# An antibody Fv against taurine–pyruvate aminotransferase

The starting design was an antibody Fv that sat against a mostly helical patch of taurine–pyruvate aminotransferase from Pseudomonadota. All structures and binding effects here were computed, and none was checked by experiment.

Target sequence, possibly a single domain: MAIANLKALRDENHVTNVRDNTGPYLQKTLREVFDNHPLIGEVQGTGLVAALQFAEDKSTRRRFANENELAWRCRTIGFEEGVIIRSTLGRMIMAPALIAGRSELDELVEKTKRAIDRTAKEAGLL

Starting design: VH: QVQLVQSGAEVKKPGASVKVSCKASGYTFTSDNIHWVRQAPGQGLEWMGYINPKDGSTKYNEKFKGKATMTSDTSASTAYMELSSLRSDDTAVYYCARNPAFYGRADYWGQGTTVTVSS VL: DIVMTQSPSTLSASVGDRVTITCKASQSTKWFLAWYQQKPGKAPKLLISDAKTLQSGVPSRFSGSGSGTEFTLTISSLQPDDFATYFCQQYRNRVVTFGQGTKLEIK

This is the structural model for those sequences.
């Protein structure tokens, strides 16, 4: 009873922290960085799960013909930058650990932006 | 090639006004904000504000509200900054700079326009 | 507003020296910091964006580091062309602020 109660309280603290602190922080930080980025058409997600959709034309939301290749290359460059981001259907997907704090989230977003910008420069898009 | 070309130097008396132009080329003028930055002689850089040419919206550094007026003419791809009620401490070089639509840093700068206010 | 304070105000150095210029912010700017070089009578030139990203055409002897409230511009081996004034600029939020500048002079 006591051990199960302590474990439940710890898990609820992490969930509450994500709901009230780190989730909103990540979502706000991503929009601060990418809402005006010329090659990111949409910022999607909630809590500590997020996706960044590549777009060739942000205003019309037209996607790149090679969006899967672009996203795959961005994943590879992300690895070089020290960030784990997944690629699927022209999106970069992140799901940091539940225990991540604000400084770790800043680092995640910074490295993701560097990976996106390096990918774009390599492809002649920036 | 992105270029910002500014109007020439101006010499004005106190109380006059001046309108500095900044003609943009090599990109879609309405896609990025135009920022204005001043530099008094021997001094650092001071941000004055920006205009969004797409909708004409502006944001001013509080210090320059009432002093500076920023406008643009999209058909001429030109941004303008007018300074009113000039004083000797308005003597400076005034730069326009392109700031990409996402909150970034100025990647292209005009050559500067020297405004000298003397009696 | 976020106040940016540079140090030193003036730096004397010789060709070949490693030099370091520091920029301190009154509030966190995350990584939203740029470095500019300005020579007399010329417009500023962008060197580094997002604290660490070198702009195209900028020599690799320039580097940036830091995040949050403390940032550093380093020139690893000073060349004659590097004697200029250097400014940092924060751009987190819609209000832009510059550091007061660091003049790098030949010793």
């Amino acid at each position: 009873m006591a051990i199960a109660n302590l474990k439940a309280l710890r898990d609820e603290n992490h969930v509450t922290n994500v709901r009230d602190n780190t989730g909103p922080y990540l979502q706000k930080t991503l929009r601060e960085v990418f809402d005006n980025h010329p090659l990111i058409g949409e910022v999607q997600g909630t809590g500590l799960v997020a996706a960044l959709q590549f777009a060739e034309d942000k205003s019309t939301r037209r996607r790149f013909a090679n969006e899967n290749e672009l996203a795959w290359r961005c994943r590879t460059i992300g690895f070089e930058e020290g960030v784990i981001i997944r690629s699927t259907l022209g999106r970069m997907i992140m799901a940091p650990a539940l225990i991540a704090g604000r400084s770790e989230l800043d680092e995640l977003v910074e490295k993701t932006k560097r990976a996106i910008d390096r990918t774009a420069k390599e492809a002649g898009l920036l | 090639q992105v270029q910002l070309v500014q109007s020439g130097a101006e010499v004005k008396k106190p109380g006059a006004s001046v309108k500095v132009s900044c003609k943009a080329s090599g990109y879609t003028f309405t896609s990025d904000n135009i920022h204005w930055v001043r530099q008094a002689p021997g001094q650092g850089l001071e941000w004055m504000g920006y205009i969004n040419p797409k909708d004409g919206s502006t944001k001013y550094n509080e210090k320059f509200k009432g002093k500076a007026t920023m406008t643009s003419d999209t058909s001429a791809s030109t941004a303008y900054m007018e300074l009113s009620s000039l004083r000797s401490d308005d003597t400076a070089v005034y730069y326009c700079a392109r700031n990409p639509a996402f909150y970034g840093r100025a990647d292209y700068w005009g050559q500067g326009t020297t405004v000298t206010v003397s009696s | 507003d976020i106040v940016m304070t540079q140090s030193p105000s003036t730096l004397s150095a010789s060709v070949g020296d490693r030099v370091t210029i520091t920029c301190k912010a009154s509030q966190s700017t995350k990584w939203f910091l740029a470095w500019y070089q300005q020579k007399p009578g010329k417009a500023p030139k962008l060197l580094i964006s997002d604290a660490k990203t070198l702009q195209s055409g900028v020599p690799s002897r320039f580097s940036g580091s830091g995040s949050g409230t403390e940032f550093t511009l380093t020139i690893s081996s000073l060349q004659p062309d590097d004697f200029a004034t250097y400014f940092c600029q924060q751009y987190r939020n819609r209000v832009v602020t510059f550091g007061q500048g660091t003049k790098l002079e030949i010793k």

HC and LC mark the binder's heavy and light chains, each numbered sequentially. LC Trp31 and LC Phe32 lay against the helices around target Val33, while HC Phe102 rested on a target loop. LC Lys30, Asp50 and Arg92 formed salt bridges with target Asp106, Lys113 and Glu32, respectively. Each trial began from the best design so far, called the parent.

## Trial 1

HC Phe102Thr and LC Trp31Asn replaced two aromatics. The phenylalanine had touched target Asn36, His37 and Pro38, and the tryptophan target Val33, Asp106, Val109 and Glu110.

This binder was predicted to engage the target far less tightly than the parent. No reliable pose emerged, perhaps because small polar groups could not replace the rings' surface.

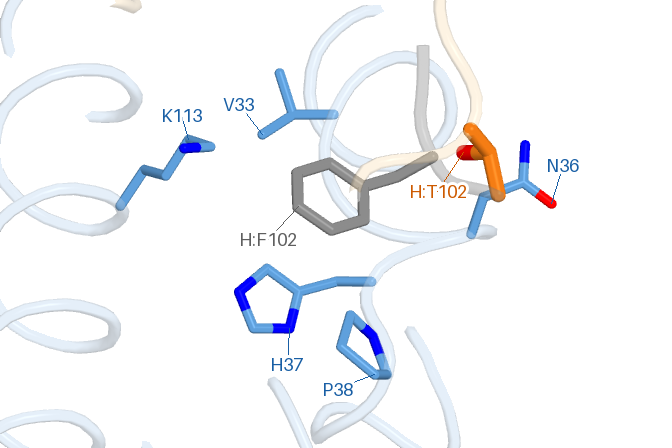
HC Phe102Thr overlaid on the parent's pose near target Asn36, His37 and Pro38, with the old side chain gray, the new one orange and target residues blue. The close-ups each come from a single predicted structure, whose polar contacts are dashed; some don't hold up in repeat predictions, and the text doesn't count them.

## Trial 2

LC Asp50Ser and LC Arg92Lys altered the salt-bridge partners of target Lys113 and Glu32.

The variant performed far worse than the parent in the predictions, and its placement was uncertain. Serine lacks the charge and lysine lacks arginine's forked hydrogen-bonding tip, so either could have been responsible.

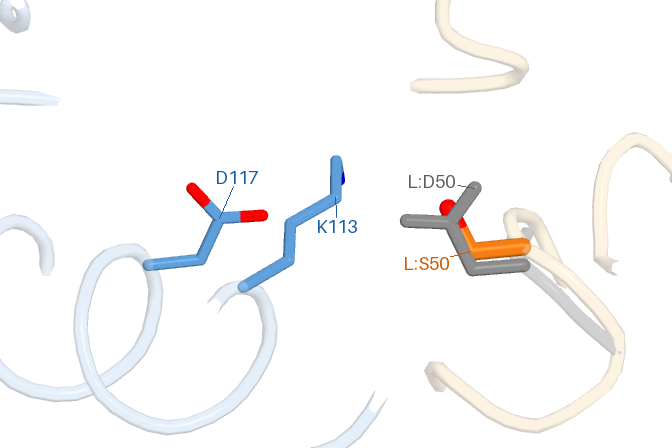
LC Asp50Ser overlaid on the parent's pose near target Lys113 and Asp117.

## Trial 3

HC Phe102Leu changed the residue on the target's Asn36–Pro38 loop, and LC Phe32Trp enlarged the ring against target Glu32 and Val33.

Predicted binding gave the parent a large advantage, and the variant found no dependable pose. Leucine may have covered the loop poorly, or tryptophan may have crowded the helix.

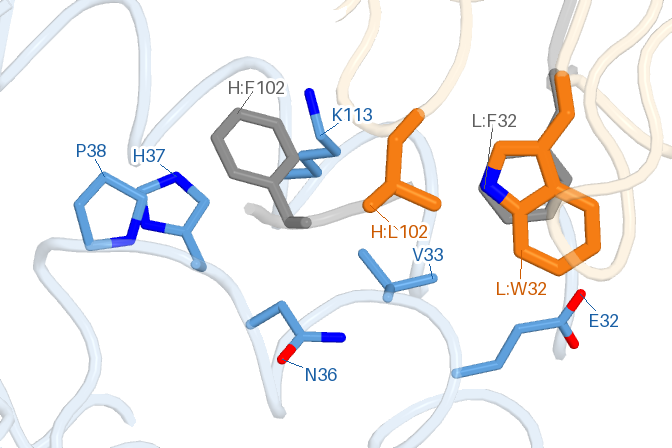
HC Phe102Leu and LC Phe32Trp overlaid on the parent's pose near target Glu32, Val33 and Asn36–Pro38.

## Trial 4

HC Tyr103His came with LC Trp31Phe. The tyrosine had only grazed target Asn36, while the tryptophan had covered target Val33, Asp106, Val109 and Glu110.

This binder was predicted to engage more tightly than the parent, and both mutations were kept. HC His103 packed against and hydrogen-bonded to target Lys113, and LC Phe31 retained all the tryptophan's partners except Asp106. LC Lys30 switched its hydrogen bond from target Tyr25 to Thr29, and its salt bridge from Asp106 to Glu32. The histidine's bond or a neater ring fit on the valines could explain the gain, but neither mutation was tested alone.

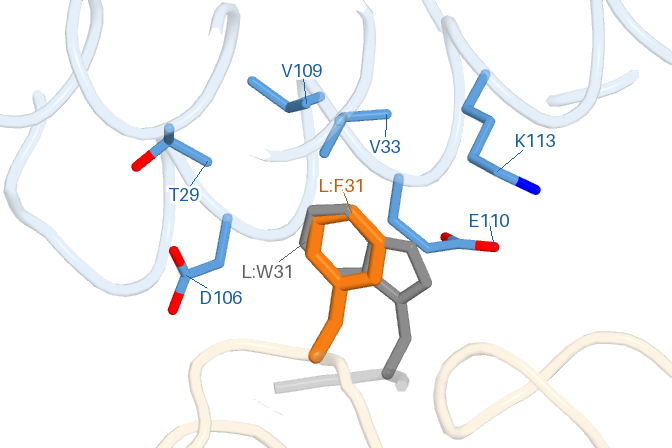
LC Trp31Phe with target Val33, Asp106, Val109 and Glu110.

## Trial 5

LC Lys30Leu replaced a lysine that lay against target Tyr25, Thr29 and Asp106, hydrogen-bonded to Thr29 and paired with Glu32.

The modeled variant performed better than the parent and replaced it. Leucine packed only against target Asp106, but LC Phe31 now reached target Lys113 and LC Lys52 formed a salt bridge with target Glu110. Packing was lost between LC Phe32 and target Glu32, and between LC Asp50 and target Lys113. Exposed polar bonds compete with water, so giving up the lysine's may have cost little while letting the interface resettle.

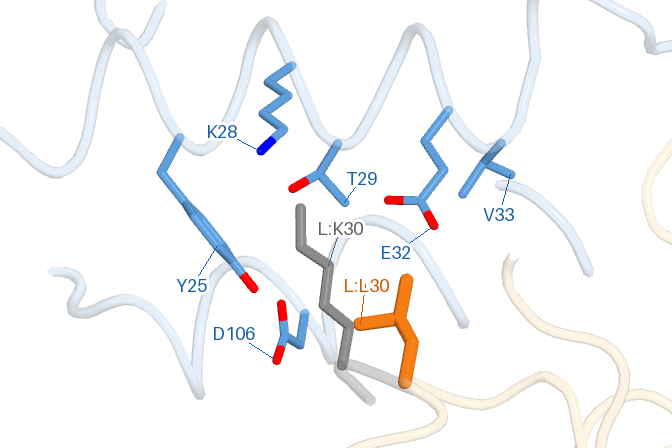
LC Lys30Leu with target Tyr25, Thr29, Glu32 and Asp106.

## Trial 6

LC Thr53Leu and LC Asn93Leu replaced residues that just brushed target Arg114 and Glu32, respectively.

In computed binding, the advantage went heavily to the parent. The variant could not be placed reliably, leaving the cause unclear.

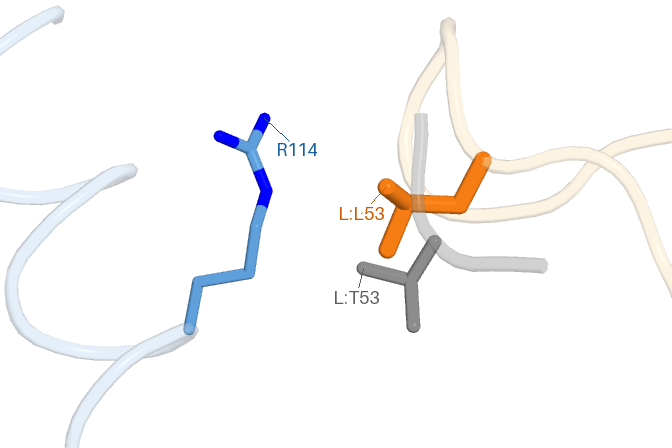
LC Thr53Leu with target Arg114.

## Trial 7

HC Phe102Gly removed the side chain resting on target Asn36, His37 and Pro38.

The glycine binder was expected to engage far less tightly than the parent. A backbone-to-backbone hydrogen bond with target Asn36 replaced the packing and apparently could not compensate for the ring. Glycine may also have loosened the binder's loop.

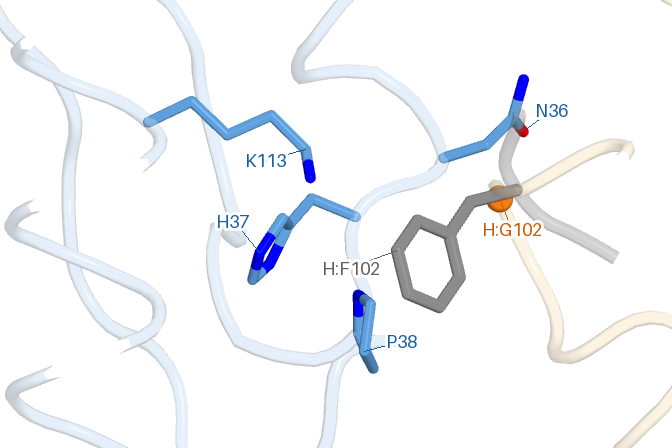
HC Phe102Gly with target Asn36, His37 and Pro38.

## Trial 8

HC Phe102Glu and LC Leu30His put polar groups where hydrophobic ones had met the target's Asn36–Pro38 loop and Asp106.

The variant was predicted to perform worse than the parent. The glutamate held no lasting contact, and the histidine only skimmed target Tyr25, Thr29, Glu32 and Asp106. New packing of HC His103 against target Pro38 and LC Arg94 against target Asn36 seemingly fell short of offsetting the losses.

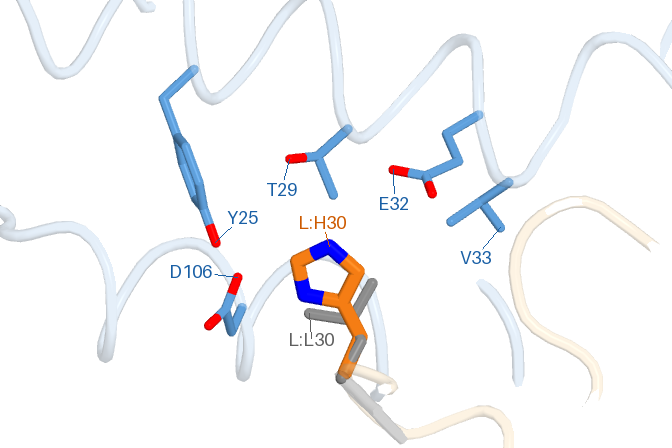
LC Leu30His with target Tyr25, Thr29, Glu32 and Asp106.

## Trial 9

HC Phe102Tyr added a hydroxyl to the ring on the target loop, and LC Phe31Tyr added one to the ring against target Val33, Val109, Glu110 and Lys113.

Predicted binding strongly favored the parent, and no trustworthy pose emerged. Burying a hydroxyl without a partner is costly, which might have applied at either site.

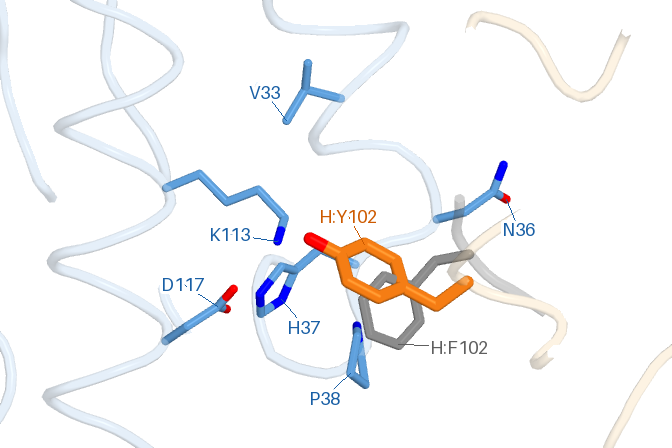
HC Phe102Tyr with target Asn36, His37 and Pro38.

## Trial 10

LC Ala51Val enlarged a residue with no consistent target contact.

This binder was computed to engage less tightly than the parent. Valine made no stable contact either, and the salt bridge from neighboring LC Lys52 to target Glu110 disappeared. The added bulk may have shifted the binder's loop.

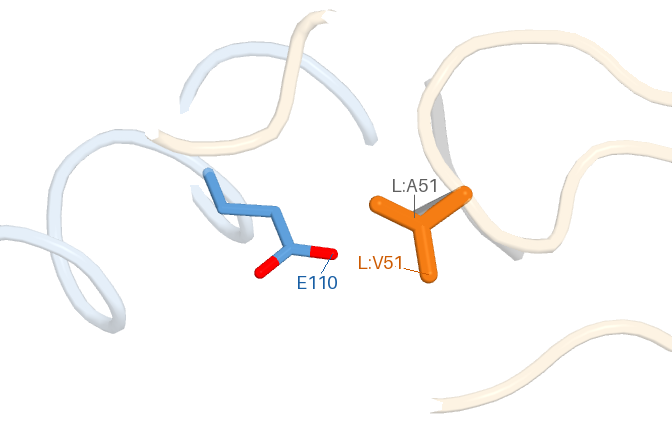
LC Ala51Val with target Glu110.

## Trial 11

LC Asp50Ser came with LC Thr53Arg. The aspartate had paired with target Lys113 while lying near the like-charged Asp117, and the threonine had grazed target Arg114.

The modeled variant performed far worse than the parent and lacked a credible pose. Both mutations made the loop more positive opposite target Lys113 and Arg114, a plausible mismatch. As in trial 2, the serine's own effect was not isolated.

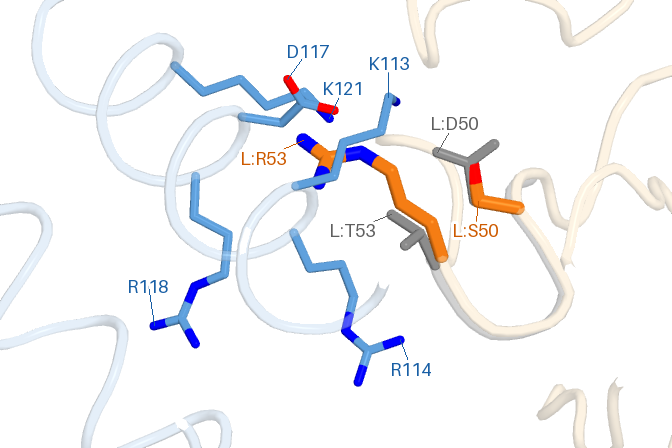
LC Thr53Arg and LC Asp50Ser overlaid on the parent's pose near target Lys113, Arg114 and Asp117.

## Trial 12

HC Asn33Tyr changed a residue without regular target contact, and LC Thr53Val changed the one lightly touching target Arg114.

The predicted binding advantage went to the variant, which became the parent. LC Val53 packed against target Arg114, while HC Tyr33 gained no lasting contact. Nonpolar but threonine-sized, valine may have suited the arginine's carbon chain better than the larger leucine or arginine did. An indirect contribution from the tyrosine remained possible.

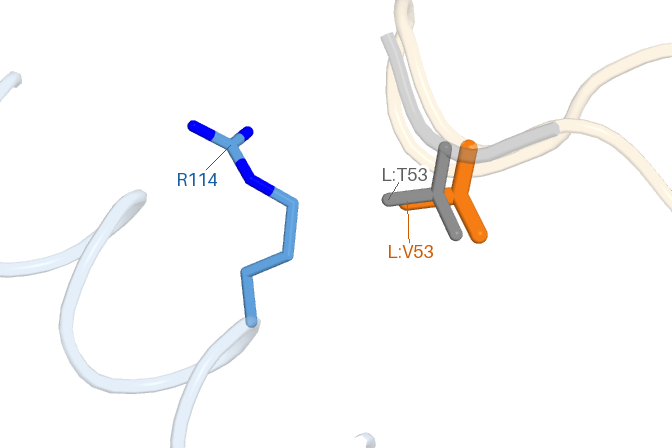
LC Thr53Val with target Arg114.

## Trial 13

HC Ala101Lys came with LC Lys52Arg. The alanine had no persistent contact, and the lysine paired with target Glu110 near the positive Arg114.

This binder was predicted to engage about as tightly as the parent, which was retained. LC Arg52 kept the salt bridge and added packing against the like-charged target Arg114, while HC Lys101 found no steady partner. Preserving the interface charges probably explained the tie.

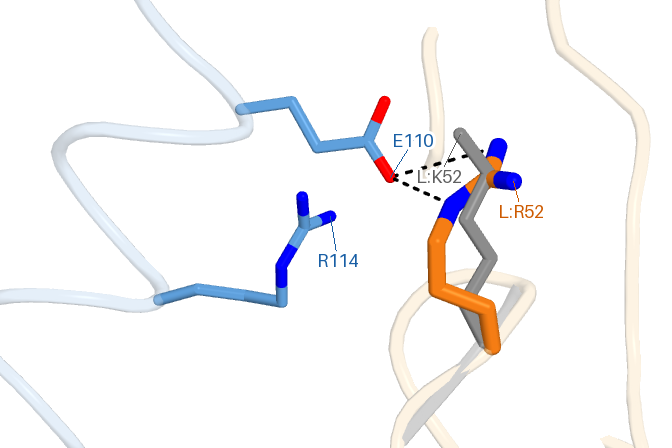
LC Lys52Arg with target Glu110 and Arg114.

## Trial 14

HC Asn52Asp changed a residue without stable target contact, and HC Phe102Gly removed the ring from the target's Asn36–Pro38 loop.

The variant's predicted performance was far worse than the parent's. Neither new residue held on to the target. Given trial 7, losing the ring was probably enough to cause the drop.

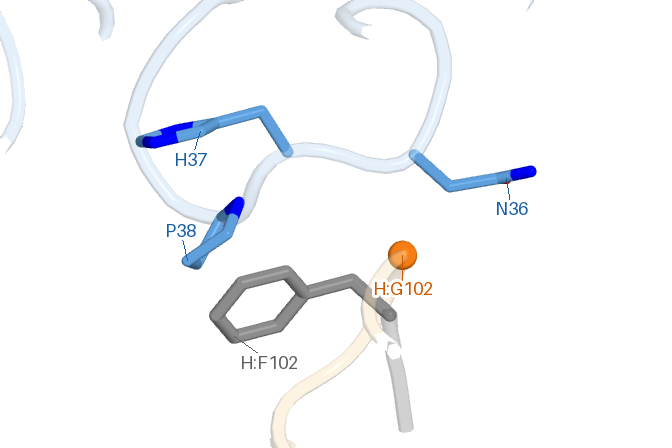
HC Phe102Gly with target Asn36, His37 and Pro38.

## The final design and what the target favored

The best design came from trial 12 and carried HC Asn33Tyr, HC Tyr103His, LC Lys30Leu, LC Trp31Phe and LC Thr53Val. It was predicted to bind far better than the starting design, with moderate confidence in the modeled interface.

Final design: VH: QVQLVQSGAEVKKPGASVKVSCKASGYTFTSDYIHWVRQAPGQGLEWMGYINPKDGSTKYNEKFKGKATMTSDTSASTAYMELSSLRSDDTAVYYCARNPAFHGRADYWGQGTTVTVSS VL: DIVMTQSPSTLSASVGDRVTITCKASQSTLFFLAWYQQKPGKAPKLLISDAKVLQSGVPSRFSGSGSGTEFTLTISSLQPDDFATYFCQQYRNRVVTFGQGTKLEIK

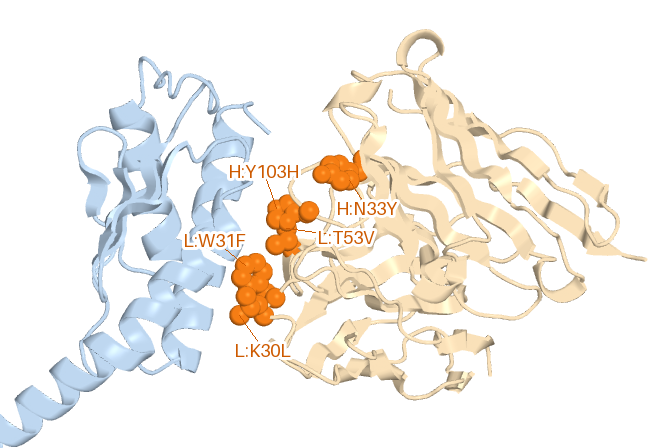
The whole final complex, with the target pale blue, the binder pale orange and side chains that differ from the start as orange spheres.

The predictions favored phenylalanines at the core: HC Phe102 on the target's Asn36–Pro38 loop, LC Phe31 across target Val33 and Val109, and LC Phe32 on Val33. The evidence was strongest for HC Phe102, the only one mutated alone.

Around them, the preferred design paired LC Asp50 and hydrogen-bonding HC His103 with target Lys113, LC Arg92 with target Glu32, and a positive residue at LC 52 with target Glu110. Modest hydrophobic groups suited the edges, with LC Leu30 against target Asp106 and LC Val53 against target Arg114.

The predictions argued against stripping the ring from HC 102 or enlarging LC Ala51 to valine. With less certainty, because the mutations came in pairs, they also disfavored enlarging or hydroxylating the core rings, removing the charge at LC 50, and placing long side chains at LC 53.